# Tuning a nanobody against a DUF3617 family protein

The target, a DUF3617 family protein from Pseudomonadota: MRMTAVFATGLVAFLSGAQVSATDLPKEGSYDFMSCYSGTVNAIGFSKTHDASTSEYGGTIQSNPPGGLFDKVAFRCISLSYSEDGKTSTTIVCEGVDRDGHKYMTRIVGDGTNITRKVVAGTGKYEGMTASGTVEAMGPFGVSKPGTVQNCNHQKGSYRLK

The starting nanobody, numbered sequentially along its chain: QVQLVESGGGSVQAGGSLRLSCAASGNISDIKAVGWFRQAPGKEREGVAALELLFKNGYYADSVKGRFTVSLDNAKNTVYLQMNSLKPEDTALYYCAASEISSRTFRLSTDLYDYWGQGTQVTVSA

Predicted structure:
């Protein structure tokens, strides 16, 4: 996967043609971004101690400051949550795609109280990427339509590129 | 053992606002959900709003949707219910409740919740 640079036109267009290589960013660095998403939920309500849900949602990322590794990424996630004997297990898989079509995949696992997150694959500038950090949920938000979810989080951490 | 203490109830004219607080203490590390319930004279206790704590998603009964908002202050272990555009039909004793179980479909059911506060009265006059 490669990135395509934007070119300027005219005589000043000589500034055009910036190609983003596999990485124009430091091999190690930090990230700080807001991620907001919306999606749908389907549920099985067998009982208060045994239920399950799936969700599908997507959203966008804005870096702080603009231009960071994940700035302007669009992402989508699918998930399963279930409870057995009142104990919840959650798995979420997300794919992020930047403006140049470079992608990464994350897996989030939760036990009802805590979540952990891992980058499990990447292409282009994200190839071989690892990252770690914190996720601060910014909710709760309102529900704009029955059967949907809306939320944001603030994520901060560090990354390493191949 | 979890203790819940509600505050912020009172009297207000229709159209007004109140914010209820639910301060939690004790062994709260296993709490997965907090709910707000209300009971009007002669009626069963009904779910009003709930907050799921893993992703901090809020849930609301249709009768209060768009008017009530749940929120959380983690530093104070306190959940709030902001009640706007109050109507006489919102008059009730309001309870905070907590559960060690997270359930998507039963979040507004009294049966989900094991810990309850003493309640705070909200009275909305015409």
């Amino acid at each position: 996967m490669r990135m395509t640079a934007v070119f300027a036109t005219g005589l000043v267009a000589f500034l055009s043609g910036a190609q983003v290589s596999a990485t124009d960013l430091p091999k190690e660095g930090s990230y700080d971004f807001m991620s907001c998403y919306s999606g749908t939920v389907n549920a099985i309500g067998f009982s208060k101690t045994h239920d399950a849900s799936t969700s599908e949602y997507g959203g966008t990322i804005q870096s702080n400051p603009p231009g960071g590794l994940f700035d302007k990424v669009a992402f989508r996630c699918i998930s399963l949550s279930y409870s057995e004997d009142g104990k919840t297990s959650t798995t979420i898989v997300c794919e992020g795609v930047d403006r140049d079509g470079h992608k990464y995949m994350t897996r989030i696992v939760g036990d009802g109280t805590n979540i952990t997150r891992k980058v499990v694959a990447g292409t282009g500038k994200y190839e071989g990427m690892t990252a770690s950090g914190t996720v601060e949920a910014m909710g709760p938000f309102g529900v704009s339509k029955p059967g949907t979810v809306q939320n944001c989080n603030h994520q901060k951490g560090s990354y390493r590129l191949k | 053992q979890v203790q819940l203490v509600e505050s912020g109830g009172g009297s207000v004219q229709a159209g007004g606002s109140l914010r209820l607080s639910c301060a939690a203490s004790g062994n709260i590390s296993d709490i997965k959900a907090v709910g707000w319930f209300r009971q009007a004279p002669g009626k069963e206790r009904e779910g009003v709003a709930a907050l799921e704590l893993l992703f901090k998603n809020g849930y609301y009964a249709d009768s209060v949707k768009g008017r009530f908002t749940v929120s959380l202050d983690n530093a104070k272990n306190t959940v709030y219910l902001q009640m706007n555009s109050l109507k006489p039909e919102d008059t009730a004793l309001y309870y905070c409740a907590a559960s060690e179980i997270s359930s998507r479909t039963f979040r507004l059911s009294t049966d989900l919740y094991d810990y309850w506060g003493q309640g705070t009265q909200v009275t909305v006059s015409a």

Every structure and change in binding described here is a computed prediction, not a measurement.

## Candidate 1

Is the nanobody expected to gain, keep or lose binding with L51V, K56R, T105S and F106Y? It is likely to gain.

In CDR2, V51 still rests against target P140, while R56 adds hydrogen bonding to the backbone of target A137 and, through its own backbone, to target N151. In CDR3, S105 only grazes the target, but Y106 keeps phenylalanine's packing against target G45, S47 and K48 and bonds to the G45 backbone. The added bonds may explain the gain, though no mutation is isolated. All four enter the baseline.

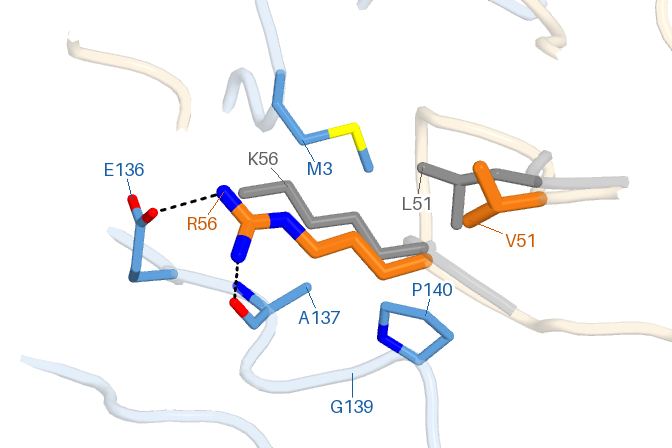
K56R and L51V near target A137, G139 and P140, with old side chains gray, new ones orange and target residues blue. Throughout, dashed lines are the polar contacts of just the one model drawn; the text counts only contacts that most of the models share.

## Candidate 2

Do L54R, R56E, S102N and S105A make the predicted association less stable? Yes, much less.

No reliable binding arrangement emerges, so the new contacts are unknown. Placing a charge where L54 meets target I115, and reversing the charge at binder position 56, are plausible causes.

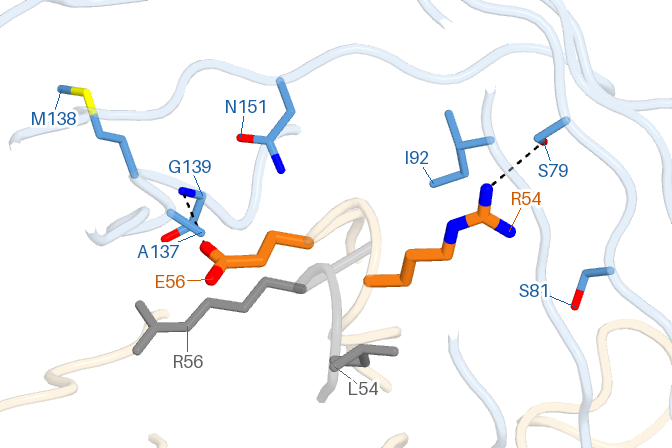
R56E and L54R, with target I92, A137, G139 and N151.

## Candidate 3

Would S105H and Y106R be a step backward? Yes, predicted binding worsens.

H105 settles against target A43 and G45, but R106 finds no lasting contact, and the binder's R104 loses its hold on target V41 and D51. A flexible, charged chain seems a poor substitute for a flat ring here.

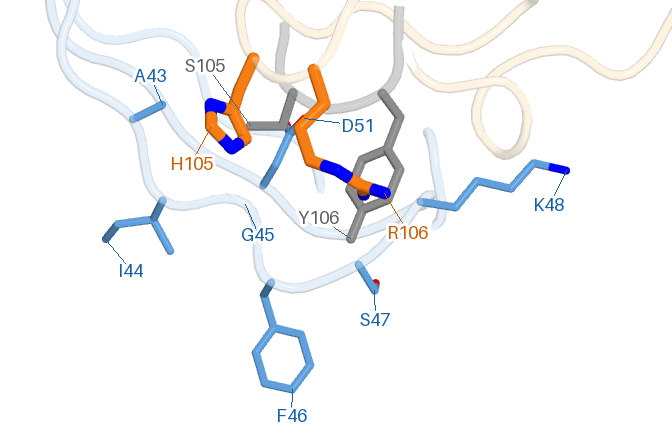
S105H and Y106R beside target A43, G45, S47 and K48.

## Candidate 4

Is modelled binding diminished by S103F and S105F? Yes, greatly.

F103 gives up serine's hydrogen bond to target D51. F105 reaches target V41 and A43, but the nanobody shifts, and its I101 and R104 lose packing. These CDR3 positions may have too little room for both rings.

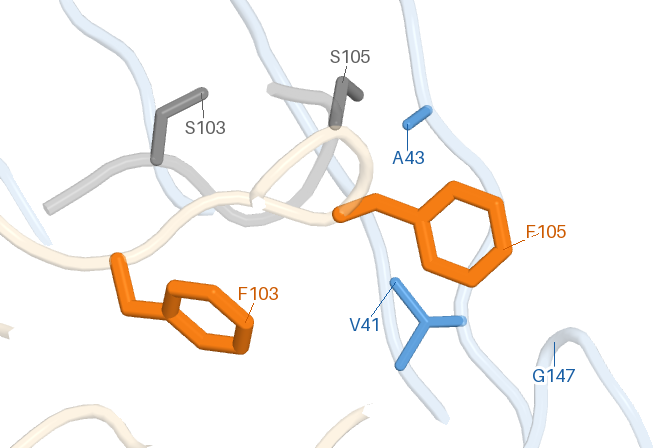
S105F and S103F near target V41 and A43, with the old binder laid onto the new pose.

## Candidate 5

What is expected of binding with I28G and V51T? A gain is likely.

Position 28 in CDR1 has no lasting target contact either way, and T51 meets target P140 as valine did. Nearby, the binder's R56 now also lies against P140, while its framework residue Y60 bonds to the backbone of target F141 and touches V143. The nanobody may sit more snugly on this loop, though either mutation could be responsible. Both join the baseline.

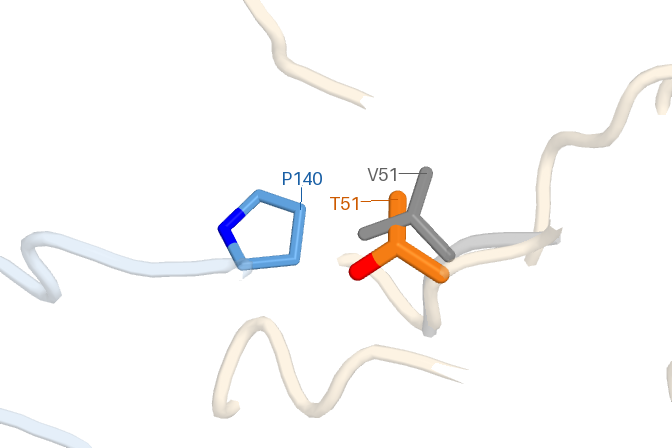
V51T beside target P140.

## Candidate 6

Do L54I, R56L, G58A and Y106R destabilize the modelled complex? Yes, substantially.

The nanobody docks differently. I54 meets target T90 and I115, and A58 bonds backbone to backbone with target G139. However, L56 trades arginine's hydrogen bonds for packing against target V135 and A137, and R106 loses tyrosine's contacts. Loosening CDR2 and CDR3 together probably outweighs the additions.

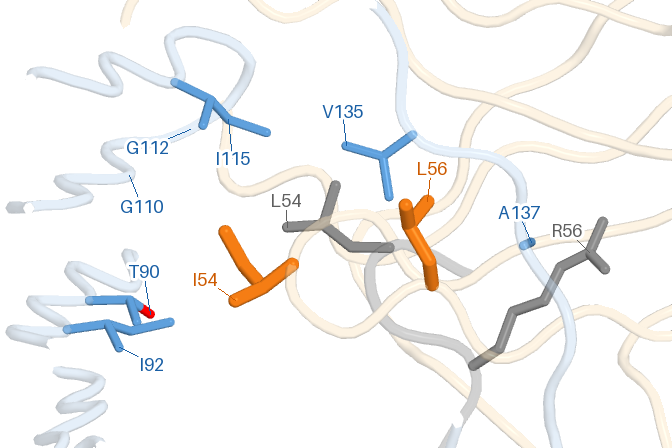
R56L and L54I among target T90, I115, V135 and A137.

## Candidate 7

Would G26Y, F55V, R56N and I101N set the binder back? Yes, predicted binding worsens sharply.

The candidate has no dependable placement. In the baseline, F55 covers hydrophobic target I92 and I115, R56 reaches the backbone of target A137 and G139, and I101 meets target G86. Shorter or more polar replacements may fail to maintain these contacts.

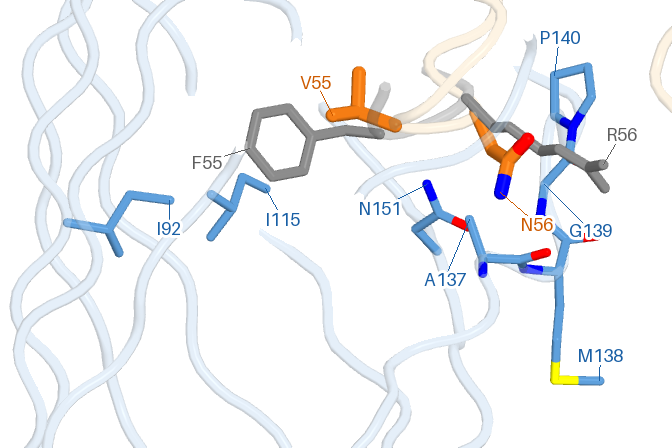
R56N and F55V near target I92, I115, A137 and G139, with the variant laid onto the earlier design's pose.

## Candidate 8

Is predicted binding reduced by L54I and S105N? Yes, it is reduced.

N105 adds hydrogen bonds to target D51 and the backbone of target I44 and A52. Yet I54 and its neighbor F55 both lose target I115, and the binder's R56 leaves target P140. Extra polar bonds apparently do not repay the lost packing.

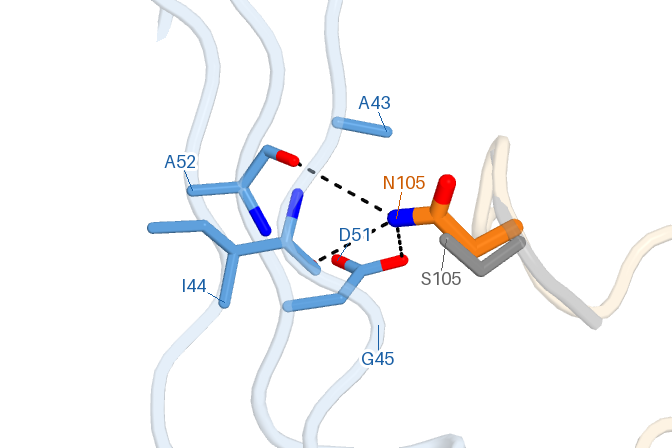
S105N among target I44, G45, D51 and A52.

## Candidate 9

Should we expect R56L and G58P to gain, keep or lose binding? A large loss is likely.

P58 lies against target A137, G139 and P140, where arginine used to be, while L56 meets target V135 in a different docking arrangement. Leucine's side chain cannot hydrogen-bond, and proline restricts a backbone that glycine left flexible. Either could unsettle CDR2.

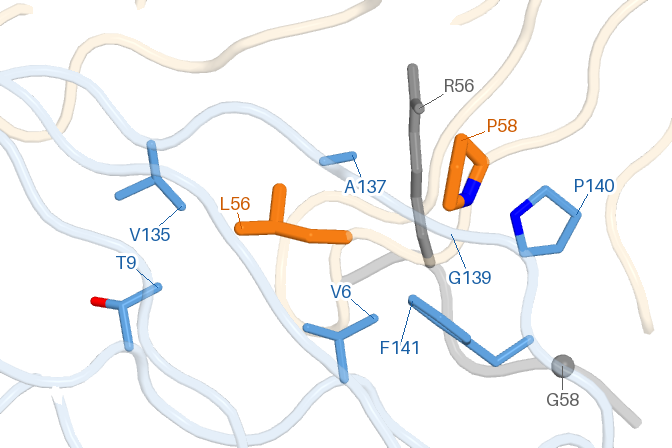
R56L and G58P near target V135, A137, G139 and P140.

## Candidate 10

Is the computed association less stable with R56L, S103R, Y106R and T110E? Yes, far less.

The nanobody again binds differently, with L56 against target V135 and A137. R103 loses serine's bond to target D51 despite its complementary charge, and neither R106 nor E110 holds the target. Losing hydrogen bonds in both loops probably matters.

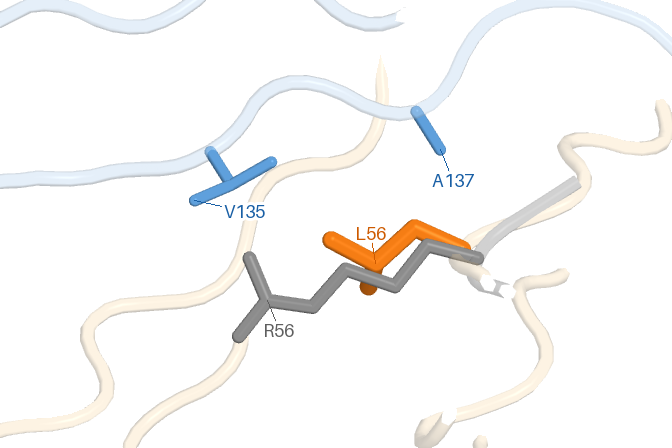
R56L beside target V135 and A137, with the old binder laid onto the new pose.

## Candidate 11

Would I31Y, T51L, L54T and Y106F be a step backward? Yes, a large one in the prediction.

Y31 hardly reaches the target, and T54 only brushes target I115. L51 retains target P140, but the binder's Y60 loses its bond to target F141. F106 stays against target G45 through K48, without tyrosine's hydrogen bond. Several losses may add up, so the missing hydroxyl cannot be singled out.

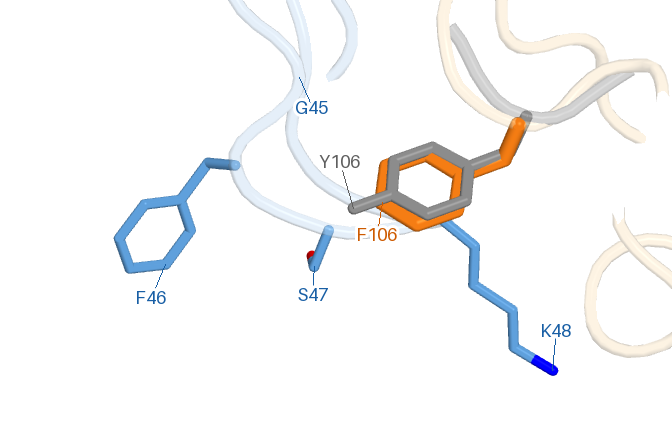
Y106F against target G45, F46, S47 and K48.

## Candidate 12

Do S103H and Y106E diminish expected binding? Yes, severely.

H103 merely grazes target D51, where serine made a hydrogen bond. E106 makes no lasting contact, even with positively charged target K48 in the vicinity. Fit seems to matter more here than opposite charges.

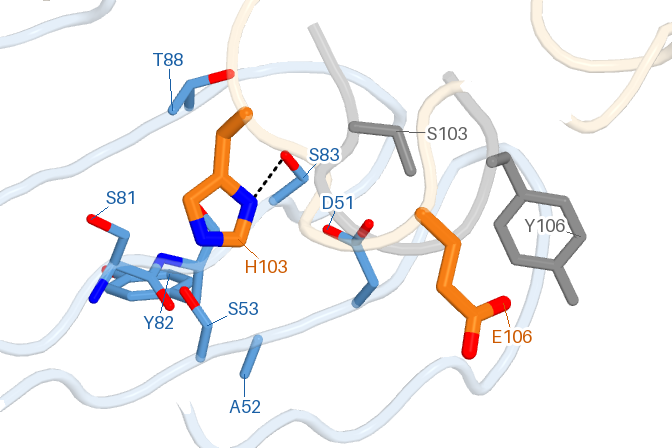
S103H and Y106E, with target D51, S53 and S83.

## Candidate 13

How is binding expected to fare with L54F and S102H? A loss is likely.

H102 engages target S83 and T88, which serine only skimmed. However, F54 keeps target I115 without G112, and the binder's I101 and R104 lose target G86 and V41, respectively. The bulkier side chains may displace useful packing.

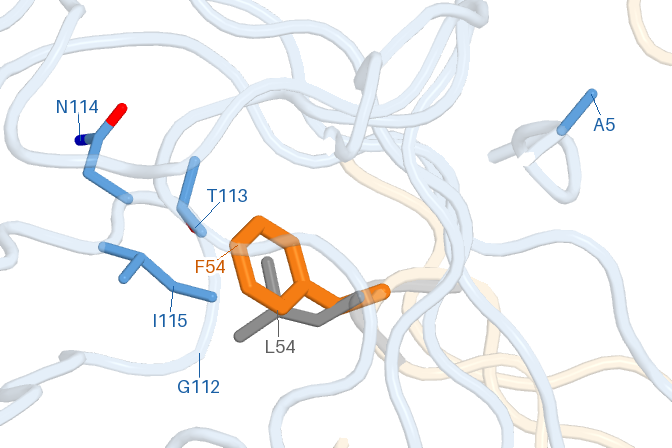
L54F near target G112 and I115.

## Candidate 14

Do I31E and N57D make the predicted association less stable? No, stability is about the same.

Position 31 stays off the target. D57 in CDR2 bonds to target Y37 and N151 and rests against V149, but the binder's R56 loses its bond to target A137 and its packing on P140. Gains and losses may cancel, and the baseline stays unchanged.

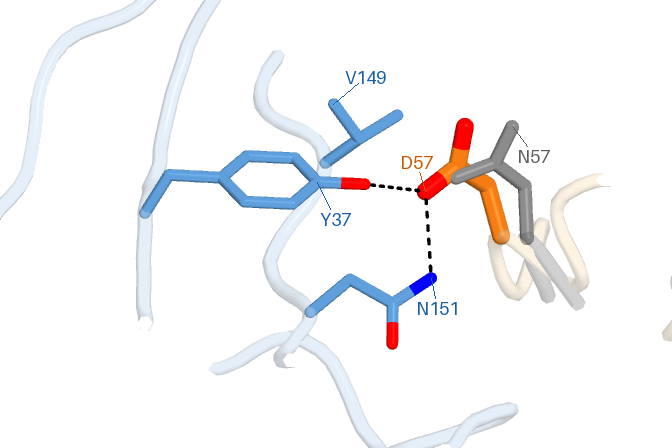
N57D with target Y37, V149 and N151.

## Candidate 15

Would K32L, R56S, N57E and R104M be a setback? Yes, modelled binding is much worse.

No trustworthy arrangement is found. Serine lacks the reach of R56, and methionine cannot reproduce the hydrogen bond from R104 to target S53. Removing these arginines is a plausible cause, but the other mutations may contribute.

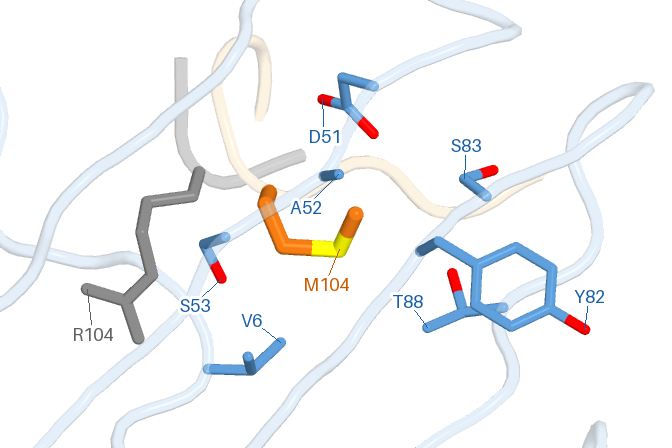
R104M near target D51, A52 and S53.

## Candidate 16

Is computed binding diminished with D30T and Y106S? Yes, greatly.

Position 30 in CDR1 has no lasting contact before or after. S106 loses tyrosine's hold on target G45, S47 and K48, making it the likelier cause. A hydroxyl without the ring appears insufficient.

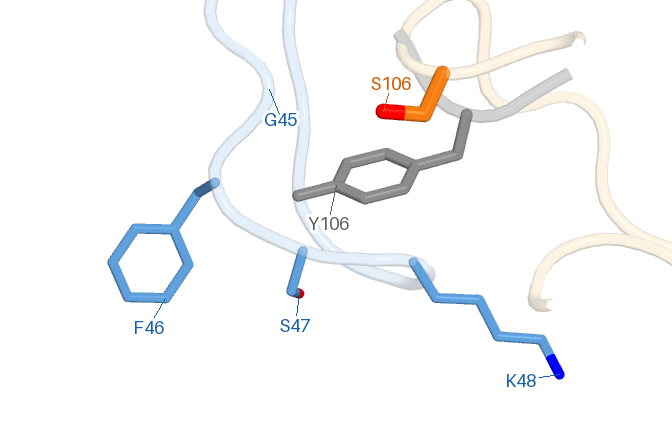
Y106S beside target G45, S47 and K48.

## Candidate 17

Are S29L and I101V expected to gain, keep or lose binding? They are likely to lose a great deal.

Position 29 remains off the target, and V101 meets target G86 just as isoleucine did. The contacts do not explain this result.

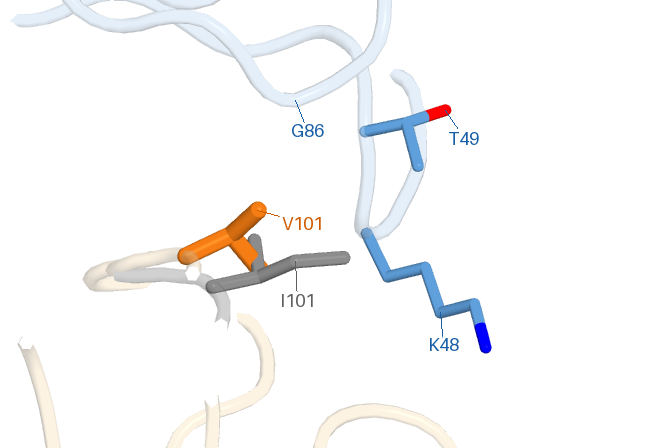
I101V near target K48, T49 and G86.

## Candidate 18

Do S105T and Y106S leave the predicted complex less stable? Yes, far less.

T105 touches target A43 and bonds to target D51, but S106 again loses tyrosine's contacts, and the binder's R104 loses target V41 and its backbone bond to D51. The missing ring is the probable cause, echoing candidate 16.

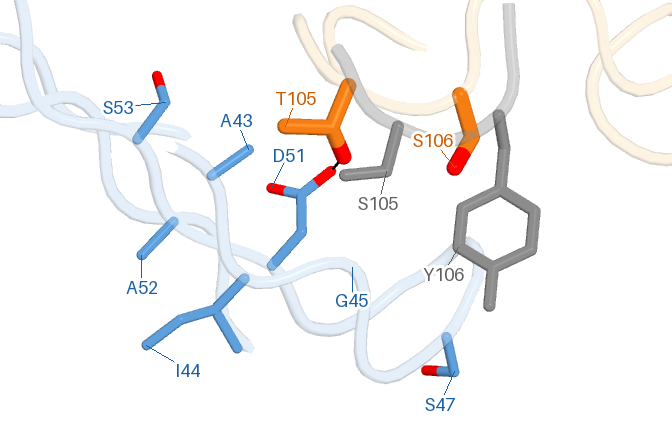
S105T and Y106S near target A43, G45, S47 and D51.

## What the predictions favor

Candidate 5 is the best overall, carrying I28G, L51T, K56R, T105S and F106Y. It is predicted to bind far better than the starting nanobody, with moderate confidence in the modelled interface.

Its sequence: QVQLVESGGGSVQAGGSLRLSCAASGNGSDIKAVGWFRQAPGKEREGVAATELLFRNGYYADSVKGRFTVSLDNAKNTVYLQMNSLKPEDTALYYCAASEISSRSYRLSTDLYDYWGQGTQVTVSA

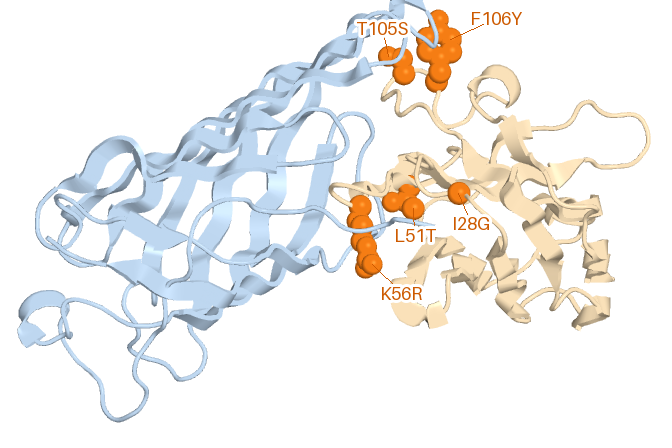
The whole final complex, with the target pale blue, the binder pale orange and side chains that differ from the start as orange spheres.

In and around CDR2, the predictions favor hydrophobic L54 and F55 over target I115, and a long hydrogen-bond donor, R56, along the backbone of target A137 and G139. The binder's T51 meets target P140, and its Y60 holds target F141 through V143.

In CDR3, they favor I101 against target G86, small polar S103 and S105 at target D51, and R104 spanning target V41 and S53. Binder position 106 appears to need an aromatic ring against target G45, S47 and K48, preferably tyrosine with its added hydrogen bond.

The predictions argue against replacing R56 with shorter residues, putting bulk at binder position 103, placing charged or small residues at 106, and gaining new contacts at the expense of established packing. Because every candidate combines mutations, these preferences remain inferences.